The starting design was a 67-residue helical minibinder set against a STAS domain-containing protein from Bacillales.

Target sequence: MTSLTKVADYFTENKESLAVEIVENVLNRMKLEIPEWEKELAVAMYIEFFGFLGVSVHCDKDTVPEDLVEWSKKNGEREASEDGRISEILIRYPATRDVFIEFMTNIGLMYDLSLEEHAILIKRINTMLDISLTETLLAYERKSDQIMEETKREMDELSAPVVPIRDGVAVLPLIGTIDYSRAAYLLDKVVPRIAEMELNYLIVDFSGILTIDIEIVQYLYNIESVLRLLGINTIVTGLRPDLAQTVVLAGIDMTVIQTFGHVKQALESIE

Starting binder sequence: MKKLKIDDELLEEILEAFEEFVEEGLDDVRPYVEKYGPYAIVFYAAYFAYELDDEDDFFEMLDEAVE

Predicted complex (target, then binder):
């Protein structure tokens, strides 16, 4: 049994008390006060970390345990899901590294580790901390991007109401910026709902459009073709000169599109 | 369709902005769309109620869009 193996046994046997001691030292060093629930989570994390470190030494493996990687990913995902800031994770790593090195050095002295044995221990601690940080950051970024994309999709749903205003007639106001995500939502969710409303006419109002590009205009025109096949006549309102120019540049024949300046005019045309 | 959660204070603010828009001659809705984002649907409900002279369309639009 090597001195390094004895040190690993010490970690495993005392991981709970060591975890508490490390958390307290890190918080004291940073002059940081955190809620009890957050302190308990940090202690649980360091208990798991000591477990991984003990296994790493006992198995004499240079590779990072898969369980550490998976644990780090879950931590990053949880932080993103709870609206945490990644900087709060990052700022703790320098102090945590210092405290771990100090504790391991003192324990290594108790077991008379050689310079080479100590270097192995410190290298594994640093490798595990660096991989933990990297995997946590990457998972945080992936989850944060996913949440942002879902939030945008939900907002797209709120900005395309279909308002029945008369028997067989409804208005679809297009409000804000129309990007591909919103255009796809219109085709996939809004058009089927319109089809169920038994409409003769749909007034599509453009007065609230901030920006729309040529490819999206072409996409919206294809939606008109679908509605026409369903027996729904489309009327366009509020098409200001810069938007009309975009429609022409998209290759759409303005002479076949019934247009009016305002919704009221479109309604008067229907009788 | 999902509905917006809107408090009474924001609702009142948007309706007051619409009254100012009417007093200024119904020129351009885009600044209000930029200001209120997803909540611009409330502004549009008021706009359609005013333009169509029919408050029932306004209430129906709000019922479909907000809680």
């Amino acid at each position: 049994m090597t001195s390094l193996t004895k040190v690993a046994d010490y970690f495993t046997e005392n991981k709970e008390s060591l975890a508490v001691e490390i958390v307290e030292n890190v918080l004291n060093r940073m002059k940081l006060e955190i809620p009890e629930w957050e302190k308990e989570l940090a202690v649980a994390m360091y208990i798991e970390f000591f477990g991984f470190l003990g296994v790493s030494v006992h198995c004499d493996k240079d590779t990072v345990p898969e369980d550490l990687v998976e644990w780090s990913k879950k931590n990053g995902e949880r932080e993103a899901s709870e609206d945490g800031r990644i900087s709060e994770i990052l700022i703790r790593y320098p102090a945590t590294r210092d405290v771990f090195i100090e504790f391991m050095t003192n324990i290594g002295l108790m077991y008379d580790l050689s310079l080479e044995e100590h270097a192995i221990l410190i290298k594994r601690i640093n490798t595990m901390l660096d991989i933990s940080l990297t995997e946590t950051l990457l998972a945080y970024e992936r989850k944060s991007d996913q949440i942002m994309e879902e939030t945008k999709r939900e907002m797209d749903e709120l900005s395309a109401p279909v308002v029945p205003i008369r028997d067989g007639v409804a208005v679809l106001p297009l409000i804000g910026t129309i990007d591909y995500s919103r255009a796809a939502y219109l085709l996939d969710k809004v058009v089927p709902r319109i089809a169920e409303m038994e409409l003769n006419y749909l007034i599509v109002d453009f007065s609230g459009i901030l920006t729309i590009d040529i490819e999206i205009v072409q996409y919206l025109y294809n939606i008109e073709s679908v509605l026409r096949l369903l027996g729904i006549n489309t009327i366009v309102t509020g098409l200001r000169p810069d938007l009309a120019q975009t429609v022409v540049l998209a290759g759409i024949d303005m002479t076949v599109i019934q247009t009016f300046g305002h919704v009221k005019q479109a309604l008067e045309s229907i009788e | 369709m999902k509905k917006l959660k809107i408090d009474d204070e924001l609702l009142e603010e948007i309706l007051e902005a619409f009254e100012e828009f009417v007093e200024e001659g119904l020129d351009d809705v885009r600044p209000y769309v930029e200001k209120y984002g997803p909540y611009a649907i409330v502004f549009y409900a008021a706009y359609f109620a005013y333009e169509l002279d029919d408050e029932d369309d306004f209430f129906e639009m709000l019922d479909e869009a907000v809680e």

All structures here were modeled, and every effect on binding was predicted from them rather than measured.

The binder's second helix lay against target Ile175, Leu210 and Arg240. Its third helix placed Tyr44 on target Pro173 and Ile175, and Phe48 and Leu52 around target Val263. The fourth helix met the target strand carrying Val163 and Ile165, while the binder's N-terminal loop reached target Glu154 and Leu158.

With the starting design as the baseline, Asp57→Leu raised predicted affinity by a large margin. Both side chains rested on target Ile165 from the fourth helix, but leucine offered that nonpolar residue a hydrocarbon partner, probably sparing the cost of stripping water from a carboxylate. Binder Leu52 also shifted from target Leu267 to Ile165, and binder Asp27 gained a hydrogen bond to target His262. This variant became the working design.

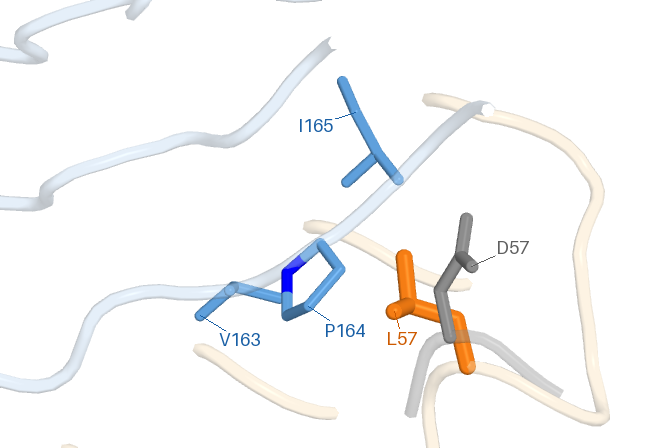
Asp57→Leu, with the old side chain in gray, the new one in orange, and target Val163, Pro164 and Ile165 in blue. Dashes in these pictures mark polar contacts in a single prediction; some don't hold up in repeat predictions, and the text doesn't count them.

According to the prediction, Arg30→Trp with Tyr44→Ile made the binder far worse at holding the target. Arg30 had lain against target Leu210 and Arg240, while Tyr44 had covered target Pro173 and Ile175 and hydrogen-bonded to the Gly208 backbone. Isoleucine's side chain could not make that bond, but the variant had no reliable placement on the target, and neither mutation could be blamed alone.

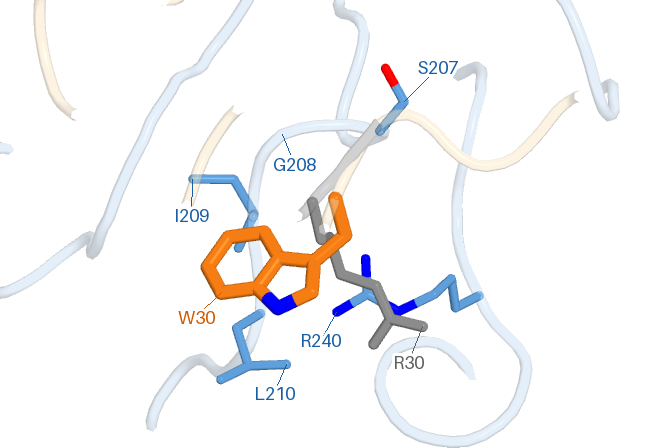
Arg30→Trp beside target Ile209, Leu210 and Arg240.

With Leu52→Ile, the modeled association seemed to hold at about the same level. This third-helix residue kept target Ile165 and exchanged Val263 and Lys264 for Leu267. Binder Glu64 gained a salt bridge to target Arg193 as binder Lys2 lost its own to target Glu154. The site apparently accepted either aliphatic shape, and the working design kept leucine.

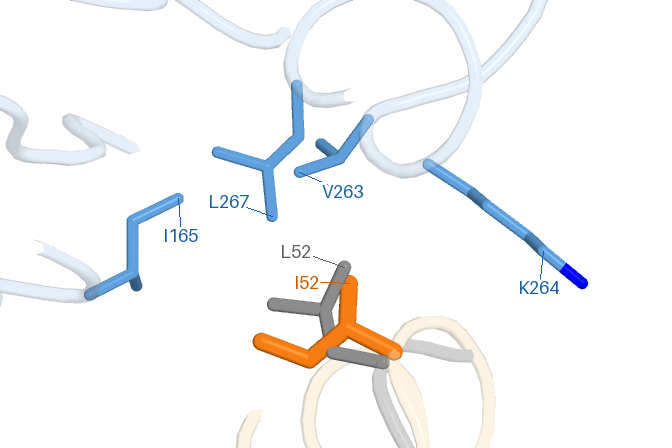
Leu52→Ile among target Ile165, Val263, Lys264 and Leu267.

In the variant with Met1→Val and Arg30→Val, the binder's predicted hold was weaker. Met1 had leaned on target Arg193, whereas Val1 only grazed target Glu157 and Tyr185. Val30 still met target Arg240 but no longer reached Leu210. Shorter side chains may have cost coverage at either site, and neither was kept.

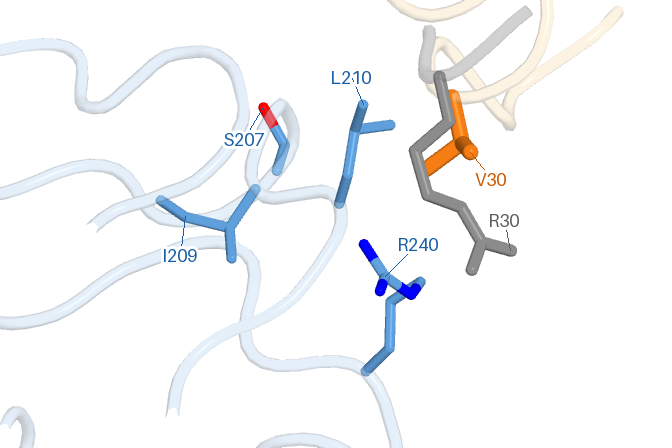
Arg30→Val near target Ser207, Leu210 and Arg240.

Arg30→Asp together with Val33→Met pushed computed binding sharply downward. Locally the second helix looked well matched: Asp30 formed a salt bridge with target Arg240, and Met33 added target Gly208 to its neighbors Ile175 and Leu210. Although some packing was gained elsewhere, binder Lys2, Asp27 and Val29 lost their respective links to target Glu154, His262 and Ser207. Those losses may have outweighed the new charge pair, and the variant was dropped.

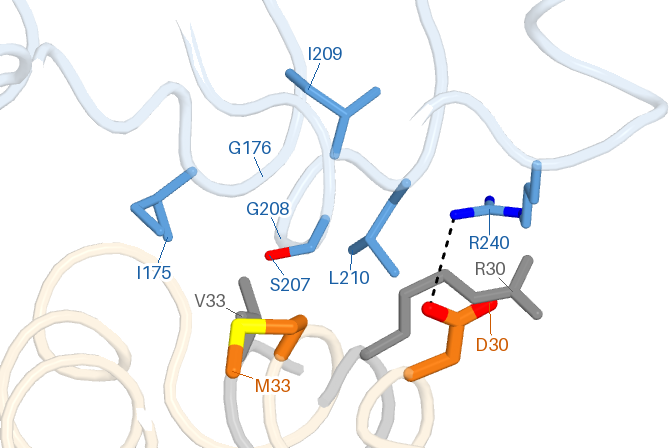
Arg30→Asp and Val33→Met with target Ile175, Gly208, Leu210 and Arg240.

Relative to the working design, Glu34→Leu lowered predicted affinity. Either side chain touched target Leu210 from the second helix, so a more hydrophobic partner was evidently not enough. Binder Asp27 lost its hydrogen bond to target His262 and binder Tyr44 came off target Pro173, suggesting a less favorable seating. Glutamate stayed.

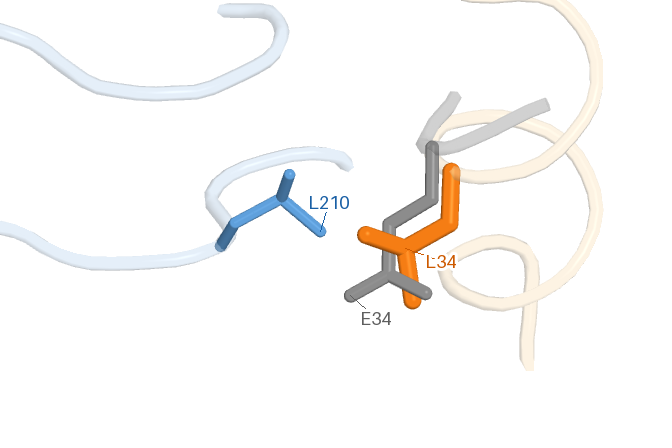
Glu34→Leu next to target Leu210.

By the prediction, Lys2→His left the binder about as good at holding the target as before. The N-terminal loop gave up a salt bridge with target Glu154 and laid histidine against target Leu158. The new packing may have offset the loss, or the salt bridge may have mattered little, as is common near solvent. The mutation was not carried forward.

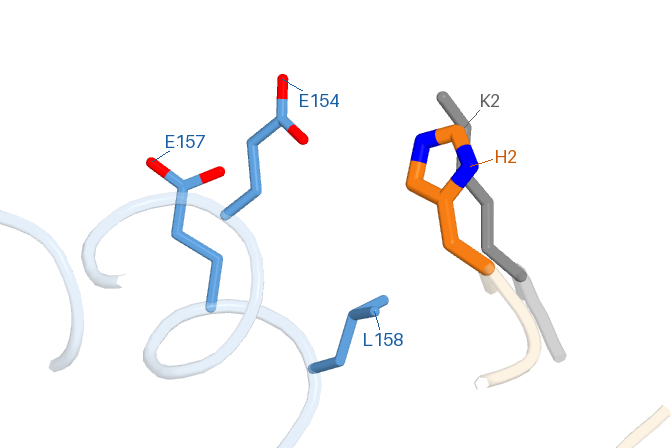
Lys2→His alongside target Glu154, Glu157 and Leu158.

With Arg30→Asp alone, the modeled association seemed to deteriorate severely. Binder Arg30 had sat close to the like charge of target Arg240, which on paper argued for an acid, yet the variant could not be placed with confidence. Arginine's long side chain had also rested on target Leu210 and Arg240, and that fit may have been worth more than the repulsion cost. Arginine remained.

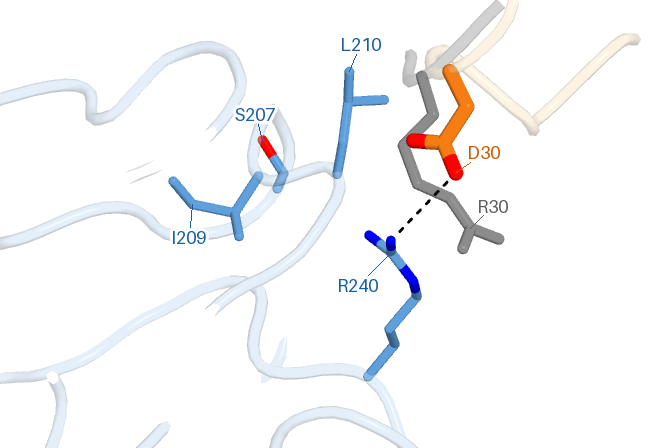
Arg30→Asp with target Ser207, Ile209, Leu210 and Arg240.

In the Phe48→Leu variant, the predicted hold on the target was stronger. The ring had spanned target Val171, Pro173 and Val263, while leucine touched only Val263. Binder Glu51 gained a hydrogen bond to the backbone of target Lys264, and binder Tyr44 lost its bond to target Gly208. The smaller side chain perhaps let the third helix settle more comfortably, though the contacts did not establish this. Leu48 joined Leu57 in the working design.

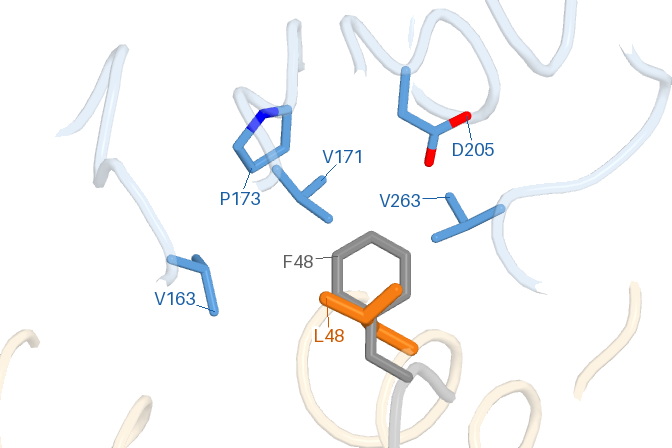
Phe48→Leu facing target Val171, Pro173 and Val263.

Val33→Leu with Leu52→Arg drove expected binding far downward, and no dependable complex emerged. Val33 had fitted against target Ile175 and Leu210, and Leu52 against target Ile165, Val263 and Lys264. A charge in the latter, largely nonpolar patch was a plausible cause, but extra bulk at binder position 33 could not be excluded. Both mutations were discarded.

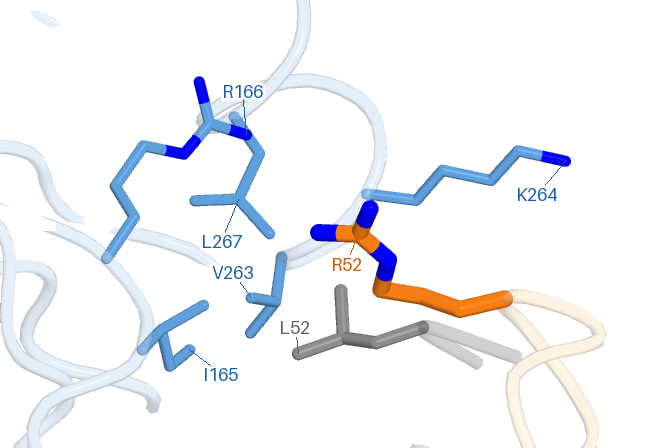
Leu52→Arg amid target Ile165, Arg166, Val263 and Lys264.

Against the working design, Arg30→His plus Ala65→Val kept predicted affinity near baseline. Histidine preserved the contacts with target Leu210 and Arg240, presumably with little positive charge. In the fourth helix, Ala65 had only brushed target Leu158, whereas valine sat on target Pro161. Binder Val33 and Ile41 also picked up target Gly208 and Ile175, respectively. The mutations might have been individually neutral or might have canceled, and neither was adopted.

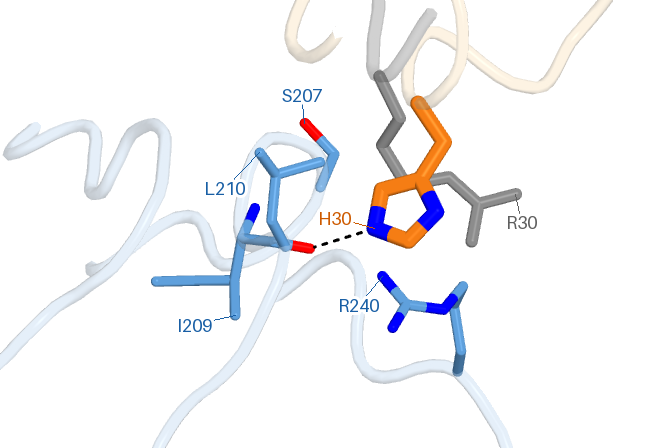
Arg30→His near target Ile209, Leu210 and Arg240.

Arg30→Phe combined with Met61→Leu was predicted to make the binder much worse at holding the target. Phe30 still met target Leu210 and Arg240, and Leu61, in the fourth helix, still met target Val163. Elsewhere, binder Val33 traded target Ile175 for Gly208, and binder Glu51 lost both target His262 and its bond to the Lys264 backbone. The pair may have disturbed the wider fit and was set aside.

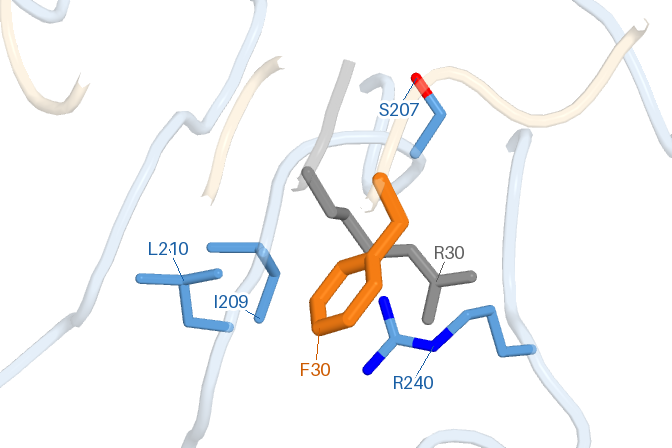
Arg30→Phe beside target Ser207, Leu210 and Arg240.

With Arg30→Tyr, the computed association appeared to weaken. Tyrosine retained target Leu210 and Arg240, binder Val33 gained target Gly208, and binder Tyr47 formed a hydrogen bond to target His262. These contacts did not explain the decline. The working design was unchanged.

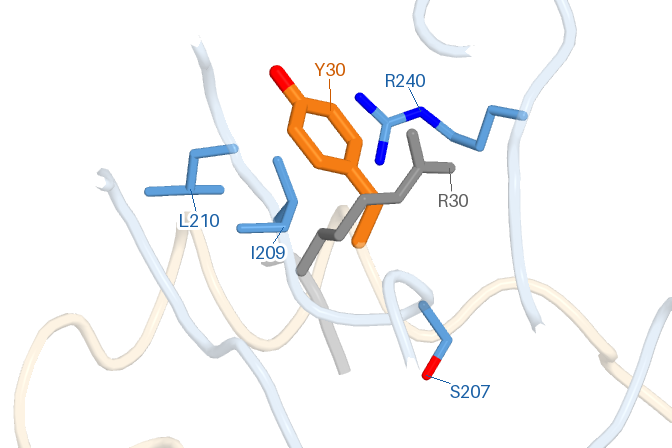
Arg30→Tyr with target Ile209, Leu210 and Arg240.

In the Leu57→Phe variant, the modeled hold was weaker. Leu57 by now rested on target Val163, and phenylalanine reached both Val163 and Ile165. Since leucine had outperformed both aspartate and this larger ring, the strand seemed to suit a nonpolar partner of moderate size. Leucine was retained.

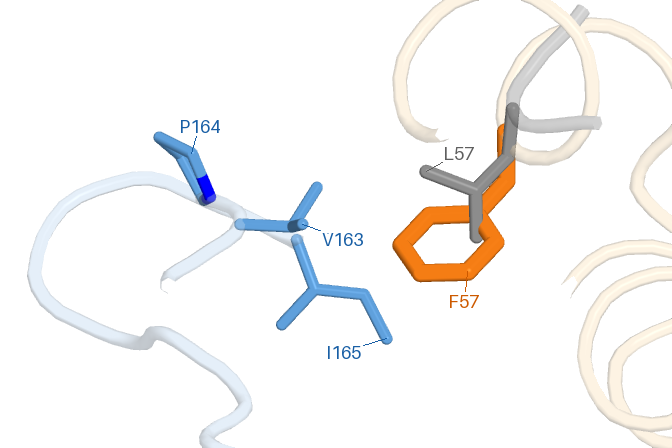
Leu57→Phe along target Val163, Pro164 and Ile165.

Together, Glu34→Tyr and Glu51→Gln pushed predicted binding upward. Tyr34 stayed on target Leu210. In the third helix, Glu51 had bonded to the backbone of target Lys264, and Gln51 bonded to that of Val263 as well, a role suited to an amide that can both donate and accept hydrogen bonds. Binder Asp27 and Asp28 also engaged target Arg240, and binder Val33 reached target Gly208. The gain could not be assigned to either mutation, and both entered the working design.

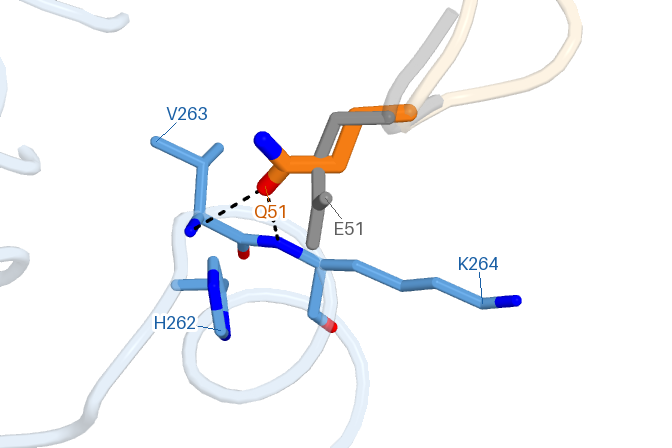
Glu51→Gln next to target His262, Val263 and Lys264.

From that baseline, Tyr47→Gln lowered expected affinity. This third-helix tyrosine had only skimmed target Asp205, Ser207 and His262, and glutamine kept just a faint contact with Ser207. However, binder Asp27 lost its hydrogen bonds to target Arg240 and His262, and binder Asp28 no longer rested on Arg240. The ring may have helped position that binder loop, and it was kept.

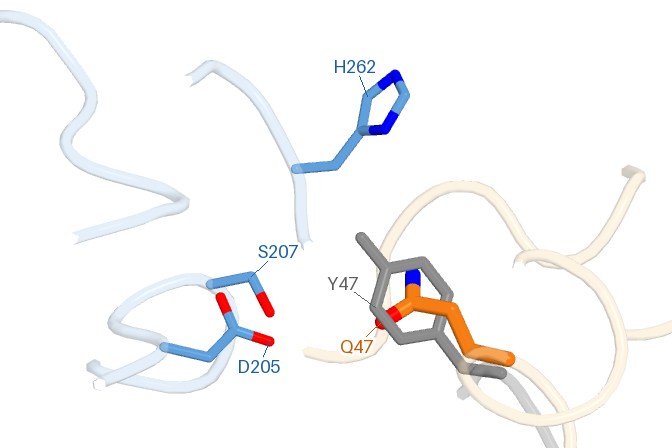
Tyr47→Gln near target Asp205, Ser207 and His262.

The best design of the series carried Glu34→Tyr, Phe48→Leu, Glu51→Gln and Asp57→Leu. It was predicted to bind far better than the start, with a confidently modeled interface.

Final binder sequence: MKKLKIDDELLEEILEAFEEFVEEGLDDVRPYVYKYGPYAIVFYAAYLAYQLDDEDLFFEMLDEAVE

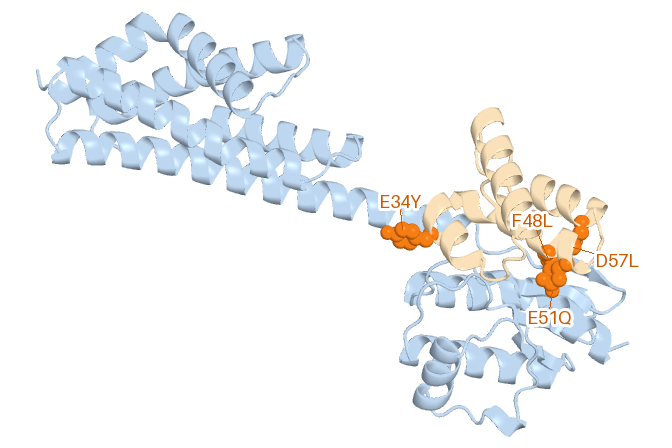
The final complex, with the target in pale blue, the binder in pale orange, and side chains that differ from the start as orange spheres.

Overall, the predictions favored medium-sized nonpolar side chains over target Val163, Ile165 and Val263: leucine at binder positions 48 and 57, and leucine or isoleucine at 52, alongside the retained Met61. Phenylalanine at 48 or 57 touched more of the target yet ranked lower, and aspartate at 57 ranked far lower. Around target Pro173, Ile175 and Leu210, the best model kept binder Val33 and Tyr44, though neither was varied alone. Binder Tyr34 and Gln51 were favored as a pair, supplying a ring against target Leu210 and an amide for the backbone of target Val263 and Lys264.

The predictions also favored keeping binder Tyr47, apparently in support of the loop bearing Asp27 and Asp28, and binder Arg30, which in the final model lay along target Ile209, Leu210 and Arg240 and formed a salt bridge with target Asp242. Only the variant with histidine at position 30, accompanied by Val65, kept pace with arginine. The models argued against aspartate or tyrosine there, against leucine at 34 and, less conclusively, against a charge at 52. Neither relieving a like-charge pair nor adding contact was enough by itself to improve predicted binding.